# Varying a nanobody against a transcriptional regulator

The target, a transcriptional regulator or one domain of it: MNSHIRYKGYEVAPAAQQLPNGLFAANLTIEKTSANHGQAYSFDALDYFFDEEHALAYAFRWGRMWIDNHQ

The starting nanobody, numbered sequentially rather than by an antibody scheme: EVQLVESGGRLVRTGGSLRLSCAASGFTSDPDVMGWFRQAPGKEREVVAAIRWSDGSTWHADFVKGRFTISRDNAKNTVYLQMNSLKPEDTAVYYCAAGSDSLGLFNGGARYWGQGTQVTVSS

Folding the sequences together gives this model.
Amino acid sequence: MNSHIRYKGYEVAPAAQQLPNGLFAANLTIEKTSANHGQAYSFDALDYFFDEEHALAYAFRWGRMWIDNHQ
Amino acid sequence: EVQLVESGGRLVRTGGSLRLSCAASGFTSDPDVMGWFRQAPGKEREVVAAIRWSDGSTWHADFVKGRFTISRDNAKNTVYLQMNSLKPEDTAVYYCAAGSDSLGLFNGGARYWGQGTQVTVSS
């Protein structure tokens, strides 16, 4: 059910964490698909959203931009 | 030109109450989300409360535990933060902010920020 998208040699996994107070935190894991060193980058609470879909879309957009600027 | 102007910050004693106001002007369409943030010296800015304009839904951070209440007055384009049972830990500059839920409001997605109003809570 989770959307794991490959992008430029990375696996990008956005997530929306529902908080007790009703907001969603935009979380993100990025993993380099060819690395043997366990290179995973975890980004928690990139921002907060009233809508779950907004949190997921933001995390994915942010992840792609991070990869583009990280290269 | 969009402007957010906070007012109401002052010195109060522990256990006291304040109401902060944020007057919004210059919007060509209603903001999607408005909120209150605070920043104490040497600390990161943190979200205190938020309100979605379309349906009036509110959110409050756990650390205010029902002590603070965000509200709005659509007729005046004003957002309020009612602050009760104040503690020294609430001492900070309080900022009003506005933005879009889809762009992320709380950690740099806010498009508009006020200048801030100082709240100081003495022991």

All structures and binding outcomes described here were predicted by computation, not measured in experiments.

## The CDR3 loop along the target's Asp47 strand

Trial 1 made the mutation L105H in the binder's CDR3, where the backbone of Leu105 formed a hydrogen bond with target Asp47. Following L105H, the target was predicted to be bound worse than by the starting design, which remained the incumbent, or best design so far. The variant could not be placed reliably on the target, so no contacts were available to explain the loss.

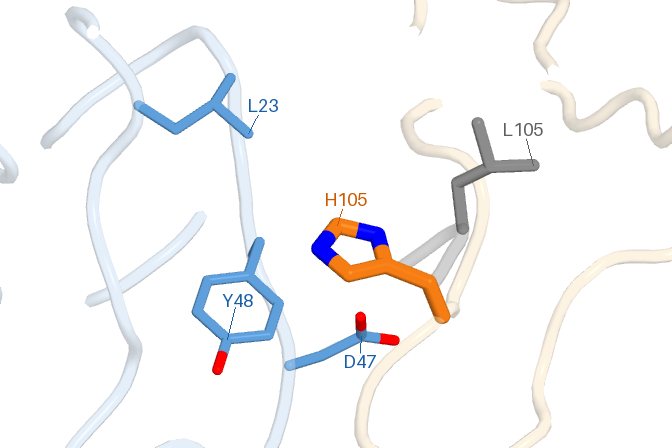
L105H laid onto the earlier design's pose, with the old side chain in gray, the new one in orange, and target Leu23, Asp47 and Tyr48 in blue. Throughout, dashed lines are the polar contacts of just the one model drawn; a bond that most other predictions lack is treated as absent in the text.

Trial 2 combined two CDR3 mutations, L103T/N107R. Leu103 only grazed target Asp47, Phe49 and Tyr58, while Asn107 rested against Asp47 and made a backbone hydrogen bond to it. The predicted outcome, compared with the incumbent, was a gain, and both mutations were carried forward.

Thr103 stayed at the margin, near target Tyr58 and Arg61. Arg107 kept the Asp47 contacts and added hydrogen bonds to the backbone of target Ala45 and Leu46. A long, positive side chain plausibly suited exposed backbone beside an acidic residue, although this trial could not divide the credit between the mutations.

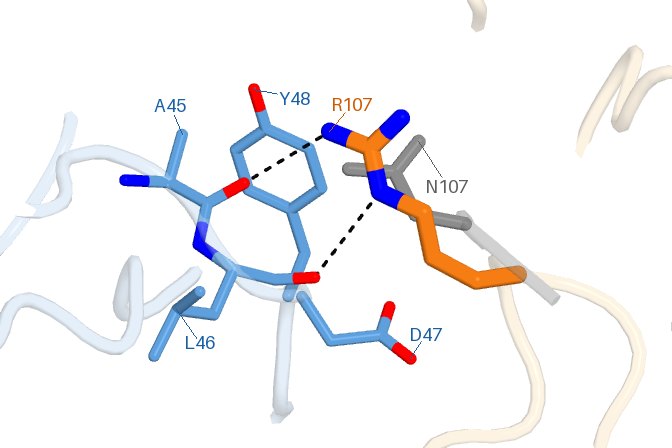
N107R beside target Ala45, Leu46, Asp47 and Tyr48.

## CDR3 facing the target's helix

Trial 3 tested D101P. The binder's Asp101 lay against target Phe49, Phe50 and His54, with hydrogen bonds to His54 and to the backbone of Phe50 and Asp51. Introduced into this binder, D101P was a large improvement for predicted binding, and the variant became the incumbent.

Pro101 sat against His54, and its backbone accepted a hydrogen bond from target Arg61. Elsewhere, binder Trp59 gained contact with target Phe50, and binder Asp32 came near the similarly charged target Asp51. Binder Ser102 lost its hold on His54 and Arg61, and Arg107 lost its bond to target Leu46. Proline restricts the backbone, so a better-shaped loop may have outweighed the hydrogen bonds given up.

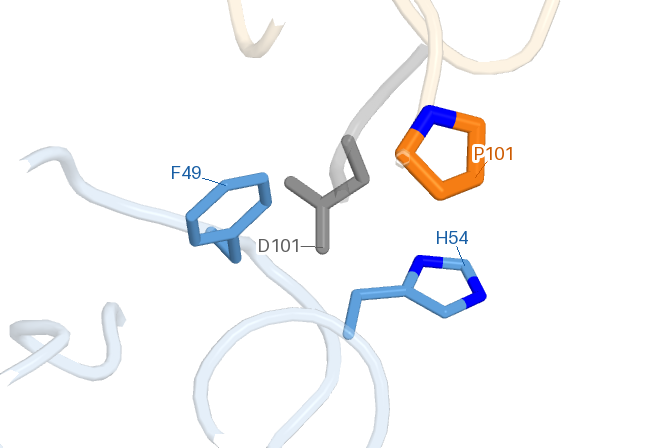
D101P near target Phe49 and His54, with the old binder laid onto the new pose.

Trial 4 changed the next two binder residues with S102G/T103S. Ser102 had only brushed target Tyr58 and Arg61, and Thr103 had done the same with Asp47 and Tyr58. Following these mutations, the target was expected to be bound far worse than by the incumbent.

Gly102 made a backbone hydrogen bond to Arg61, and Ser103 remained peripheral. Binder Asp32 gained a hydrogen bond to target His54 and Arg107 met target Tyr48, but Pro101 no longer rested on His54. Both mutations allow more backbone freedom, so together they may have loosened the loop.

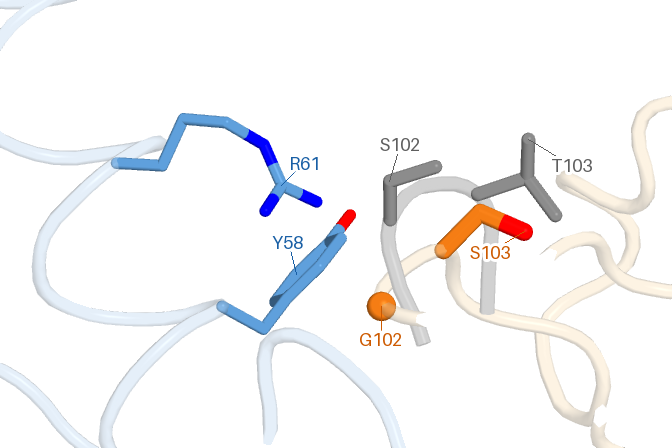
S102G/T103S beside target Tyr58 and Arg61.

Trial 5, P101E, replaced the proline that lay against target His54 and bonded through its backbone to Arg61. The computed binding outcome, with the incumbent as the point of comparison, was a large loss. Glu101 made a backbone hydrogen bond to His54 but kept neither of the proline's interactions. Binder Asp32 was no longer close to target Asp51, yet that relief apparently could not make up for losing the ring's fit and rigidity.

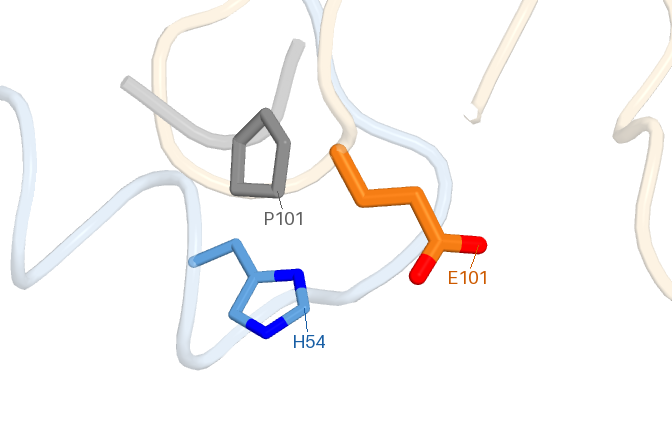
P101E next to target His54, with the old binder laid onto the new pose.

Trial 6 paired CDR2 and CDR3 mutations in T58L/P101F. Thr58 had only faint contact with target Phe50, while Pro101 engaged target His54 and Arg61. In this binder, the pair was a major setback for predicted binding.

Leu58 remained marginal, and Phe101 reproduced the proline's contacts. Binder Ser102 gained a backbone hydrogen bond to Arg61, Arg107 reached target Tyr48, and Asp32 drew away from target Asp51. These contacts did not explain the loss. Removing proline's backbone constraint was a possible cause, but Leu58 could not be ruled out.

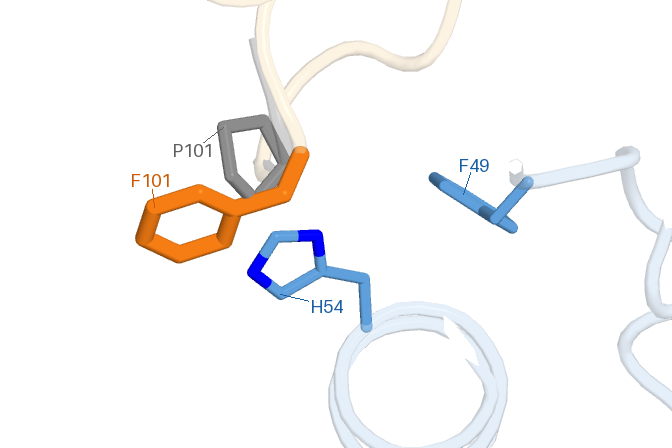
P101F beside target Phe49 and His54.

Trial 7 introduced S102E, at a binder serine that just skimmed target Tyr58 and Arg61. Following S102E, the target was predicted to be bound better than by the incumbent, and Glu102 was carried forward with Pro101, Thr103 and Arg107. The glutamate touched the same residues just as lightly, so direct contacts did not account for the gain. Longer-range attraction to the positive Arg61 was plausible, although no salt bridge appeared.

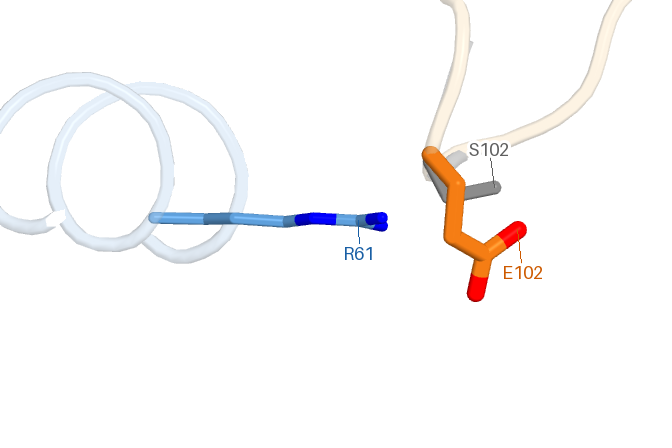
S102E near target Arg61.

## The target's strand and the Phe50 loop

Trial 8 tested R107S. The binder's Arg107 lay along target Asp47, made a backbone hydrogen bond to it, and also bonded to the backbone of target Ala45. Against the incumbent, the modelled outcome was a heavy loss. No dependable binding arrangement emerged for the variant. Serine is short and uncharged, and it probably could not replace arginine's reach along the strand.

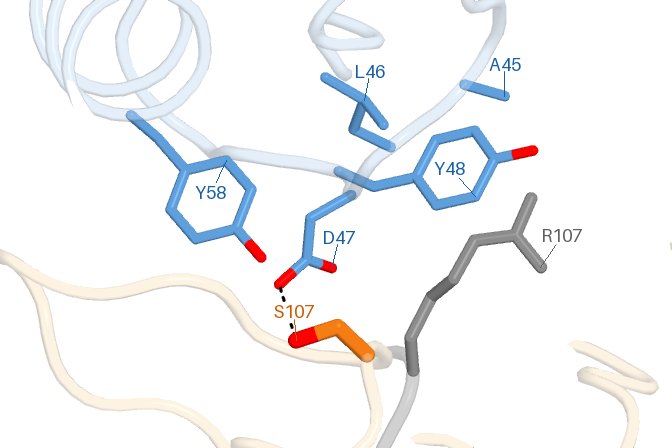
R107S with target Ala45, Leu46, Asp47, Tyr48 and Tyr58.

Trial 9 made I51M in CDR2, where Ile51 had only glancing contact with target Phe50. Introduced into this binder, I51M was a neutral change for predicted binding and was not kept. Met51 was just as marginal. Its binder neighbours Ala50 and Arg52 did the packing against Phe50, which likely left little riding on this exchange of hydrophobic side chains.

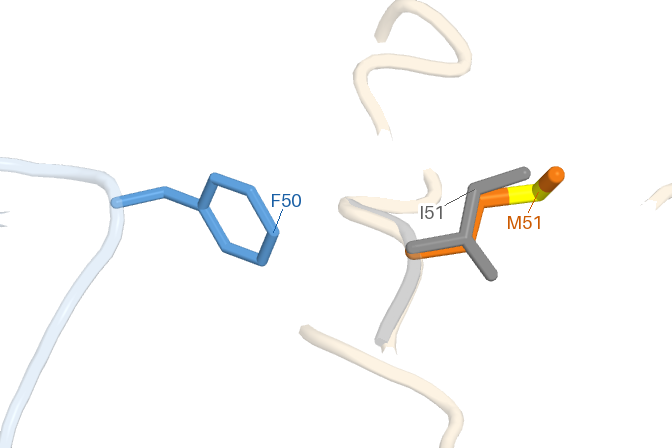
I51M near target Phe50.

Trial 10 changed adjacent CDR3 residues with F106Y/R107H. Phe106 nestled among target Leu23, Tyr48 and Phe50 and made a backbone hydrogen bond to Asp47, while Arg107 held target Ala45 and Asp47. With both mutations in place, the target was expected to be bound far worse than by the incumbent. The modelled complex was too uncertain to read contacts from. The pair added polarity at a hydrophobic site and removed a long cation, and either change could have mattered.

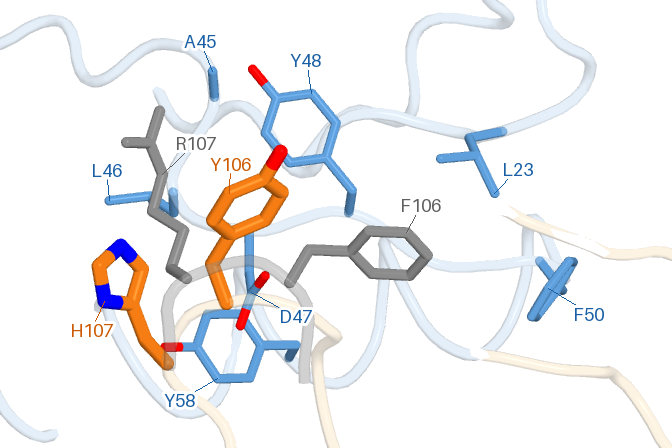
F106Y/R107H among target residues including Leu23, Ala45, Asp47, Tyr48 and Phe50.

Trial 11, R107T, put threonine in place of the arginine that spanned target Ala45 and Asp47. The predicted outcome relative to the incumbent was a large loss. The variant had no trustworthy placement on the target. Threonine can form hydrogen bonds, but like serine it presumably lacked the necessary length and charge.

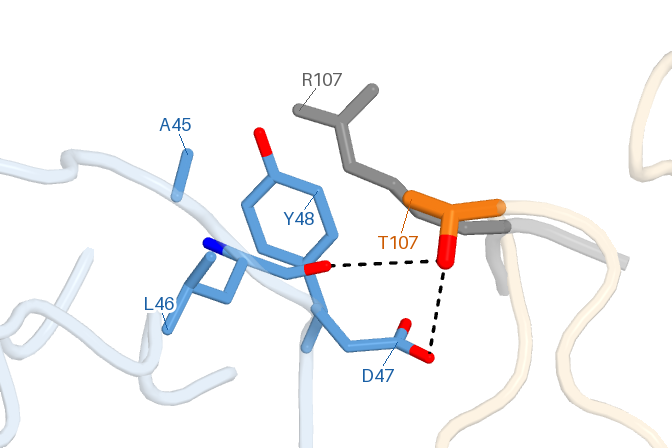
R107T beside target Ala45, Leu46, Asp47 and Tyr48.

Trial 12 tested F106Y alone, adding a hydroxyl to the binder ring that sat among target Leu23, Tyr48 and Phe50. This mutation was a severe setback for computed binding. Its contacts could not be assigned with confidence, but the result showed that F106Y was damaging even without R107H. The site may have offered the hydroxyl neither room nor a hydrogen-bonding partner to replace water.

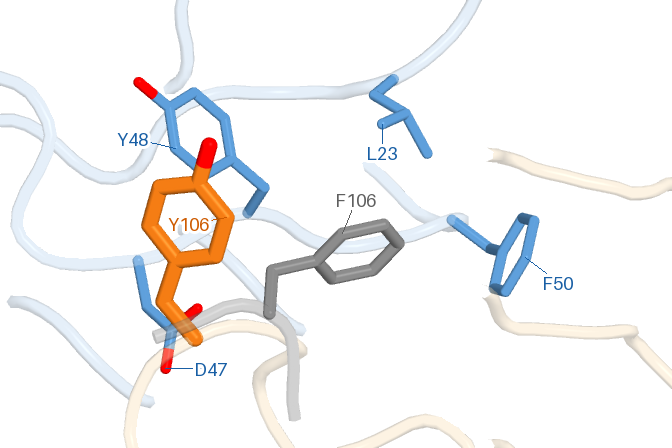
F106Y with target Leu23, Asp47, Tyr48 and Phe50.

Trial 13 moved to CDR1 with D32Y, where the binder's Asp32 sat close to another negative charge, target Asp51. Following D32Y, the target was predicted to be bound about as well as by the incumbent, so Asp32 stayed.

Tyr32 lay against target Asp51 and His54, hydrogen-bonded to both, and also bonded to the backbone of Phe50 and Asp51. These richer contacts did not explain the level result. Polar groups give up bonds to water when they pair at an interface, which may have offset the benefit.

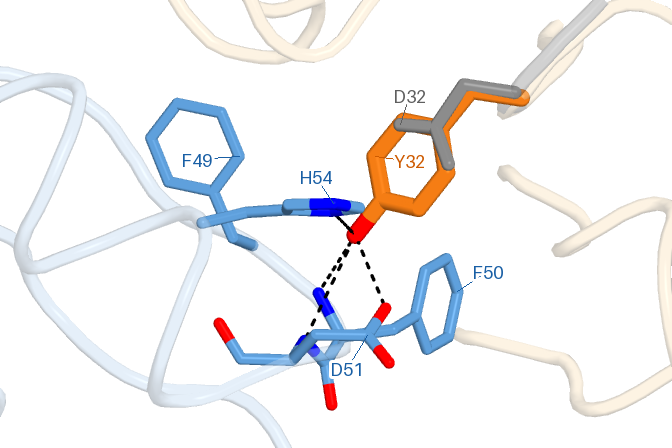
D32Y beside target Phe49, Phe50, Asp51 and His54.

Trial 14, R107E, reversed the charge of the binder residue that lay along target Asp47 and bonded to the Ala45 backbone. The expected binding outcome, set against the incumbent, was a large loss. No reliable complex was obtained. Glutamate would probably repel Asp47, and its charged side chain cannot donate a hydrogen bond to a backbone carbonyl.

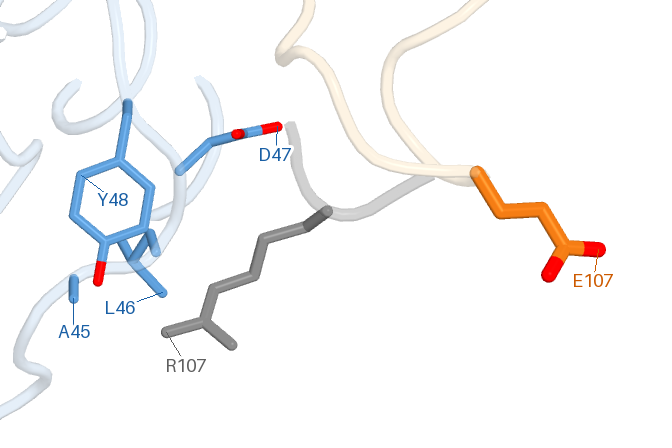
R107E laid onto the earlier design's pose, with target Ala45, Leu46, Asp47 and Tyr48.

Trial 15 tried a hydrophobic side chain, R107L, at the same contact with target Ala45 and Asp47. In this binder, R107L was a major setback for predicted binding. The variant's position on the target was left uncertain. Leucine can mimic part of arginine's hydrocarbon stem, so the loss suggested that nonpolar contact alone was insufficient here.

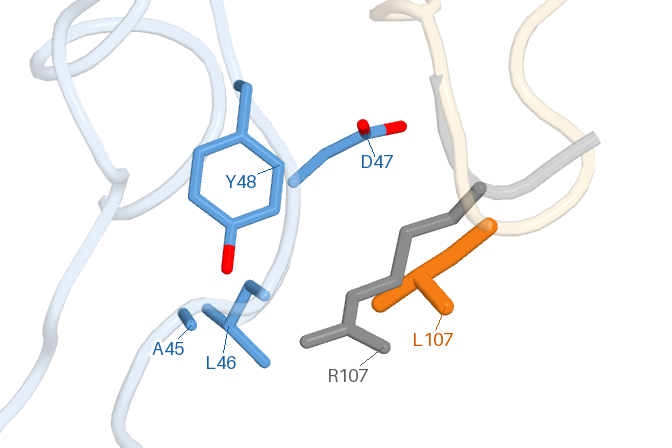
R107L next to target Ala45, Leu46, Asp47 and Tyr48.

## Around target Phe50 and His54

Trial 16 combined S57R/S100V. Ser57 in CDR2 rested against target Phe50, and Ser100 in CDR3 lightly touched target Phe49. Following the pair, the target was predicted to be bound far worse than by the incumbent.

Arg57 kept the Phe50 contact and reached target Gly22, touching it and bonding to its backbone, while Val100 had no consistent contact with the target. The contacts gave no clear cause. Arginine's bulk or valine's effect on the shape of CDR3 might have contributed, but neither mutation was tested alone.

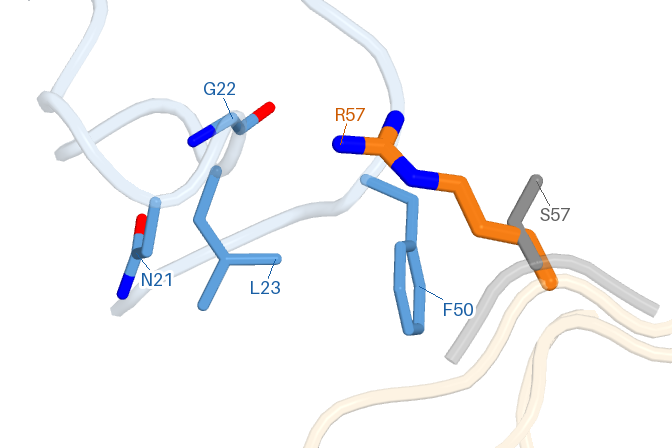
S57R with target Asn21, Gly22, Leu23 and Phe50.

Trial 17 made V33I/P101E. In the incumbent, Val33 of CDR1 pressed against target Phe50, and Pro101 against target His54. The computed outcome in comparison with that design was a loss.

Ile33 still met Phe50, and Glu101 both touched and hydrogen-bonded to His54. Binder Arg107 gained contact with target Tyr48 and Asp32 moved clear of target Asp51, but binder Phe106 lost its contact with Phe50. The result again fitted a role for proline in shaping the loop. The loss was milder than in trial 5, but the incumbent had since acquired Glu102, so Ile33 could not be credited.

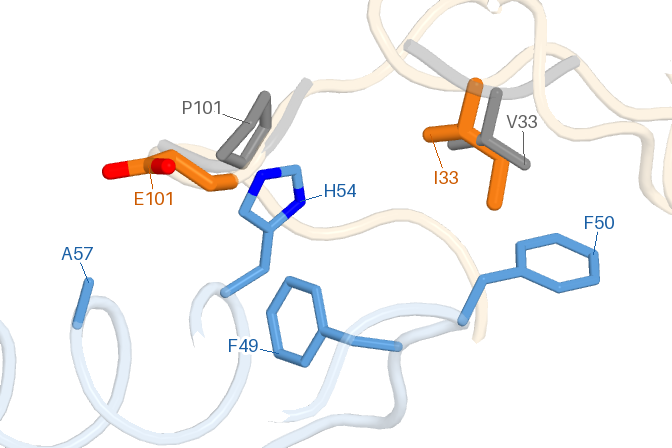
V33I/P101E beside target Phe49, Phe50, His54 and Ala57.

## CDR3 between helix and strand

Trial 18 tested T103I, at a binder threonine that only grazed target Asp47 and Tyr58. Introduced into this binder, T103I was a large setback for modelled binding. The variant could not be positioned with confidence, and the threonine's slight contacts did not explain such sensitivity. Its particular combination of a small branched shape and a hydroxyl may have supported the loop.

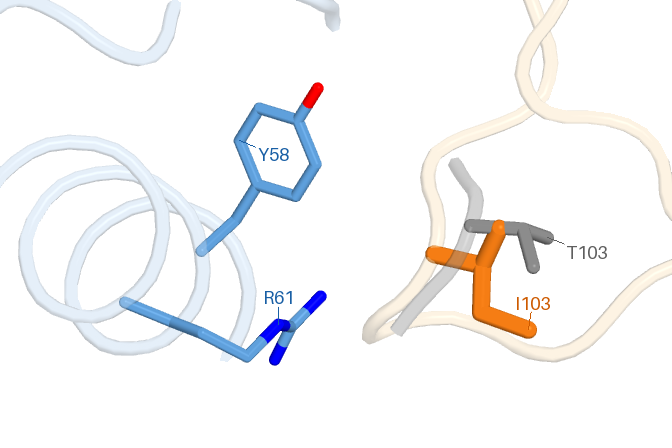
T103I near target Tyr58 and Arg61.

Trial 19, R107N, put the starting asparagine in place of the arginine that engaged target Ala45 and Asp47. Following R107N, the target was expected to be bound far worse than by the incumbent. No credible arrangement of the complex emerged. This mutation isolated one half of trial 2 and showed that arginine mattered in the incumbent, probably through its reach and charge. The separate effect of L103T remained unknown.

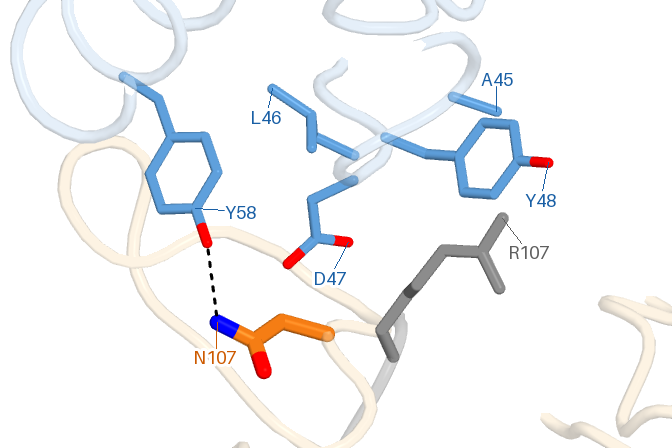
R107N with target Ala45, Leu46, Asp47, Tyr48 and Tyr58.

## The whole interface

The best design overall came from trial 7 and carried D101P/S102E/L103T/N107R. Its predicted binding was far better than that of the start, and its interface was modelled with moderate confidence.

Its sequence: EVQLVESGGRLVRTGGSLRLSCAASGFTSDPDVMGWFRQAPGKEREVVAAIRWSDGSTWHADFVKGRFTISRDNAKNTVYLQMNSLKPEDTAVYYCAAGSPETGLFRGGARYWGQGTQVTVSS

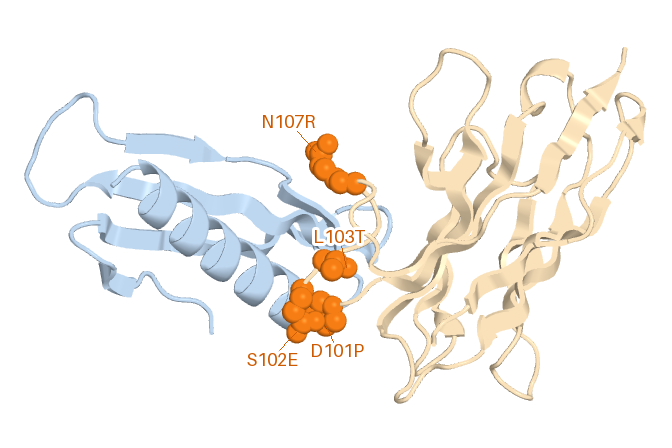
The whole final complex, with the target in pale blue, the binder in pale orange and the side chains that differ from the start as orange spheres.

The predictions favored a binder that surrounded target Phe50. Binder Val33, Ala50, Arg52, Ser57, Trp59 and Phe106 all met that ring. Arg52 also formed a salt bridge with target Asp51, and Trp59 covered target Asn21 and Leu23. Of these binder positions, only 106 was varied alone, so the others describe a modelled fit whose alternatives were largely unexplored.

The clearest preferences lay in CDR3. Along the target's strand, the predictions favored phenylalanine at binder position 106, with its nonpolar ring against Leu23, Tyr48 and Phe50. At 107 they favored arginine, a long, positive hydrogen-bond donor that reached target Asp47 and the Ala45 backbone. Facing the helix, they favored proline at 101 against target His54, glutamate at 102 near target Arg61, and keeping threonine at 103.

They disfavored tyrosine at 106, every tested replacement for Arg107, acidic residues at 101, isoleucine at 103 and, in the starting design, histidine at 105. The pairs S102G/T103S, T58L/P101F and S57R/S100V also fared poorly. Additional contacts alone were an unreliable guide to predicted binding, which appeared to depend more on preserving the shape of CDR3 and the chemistry of Phe106 and Arg107.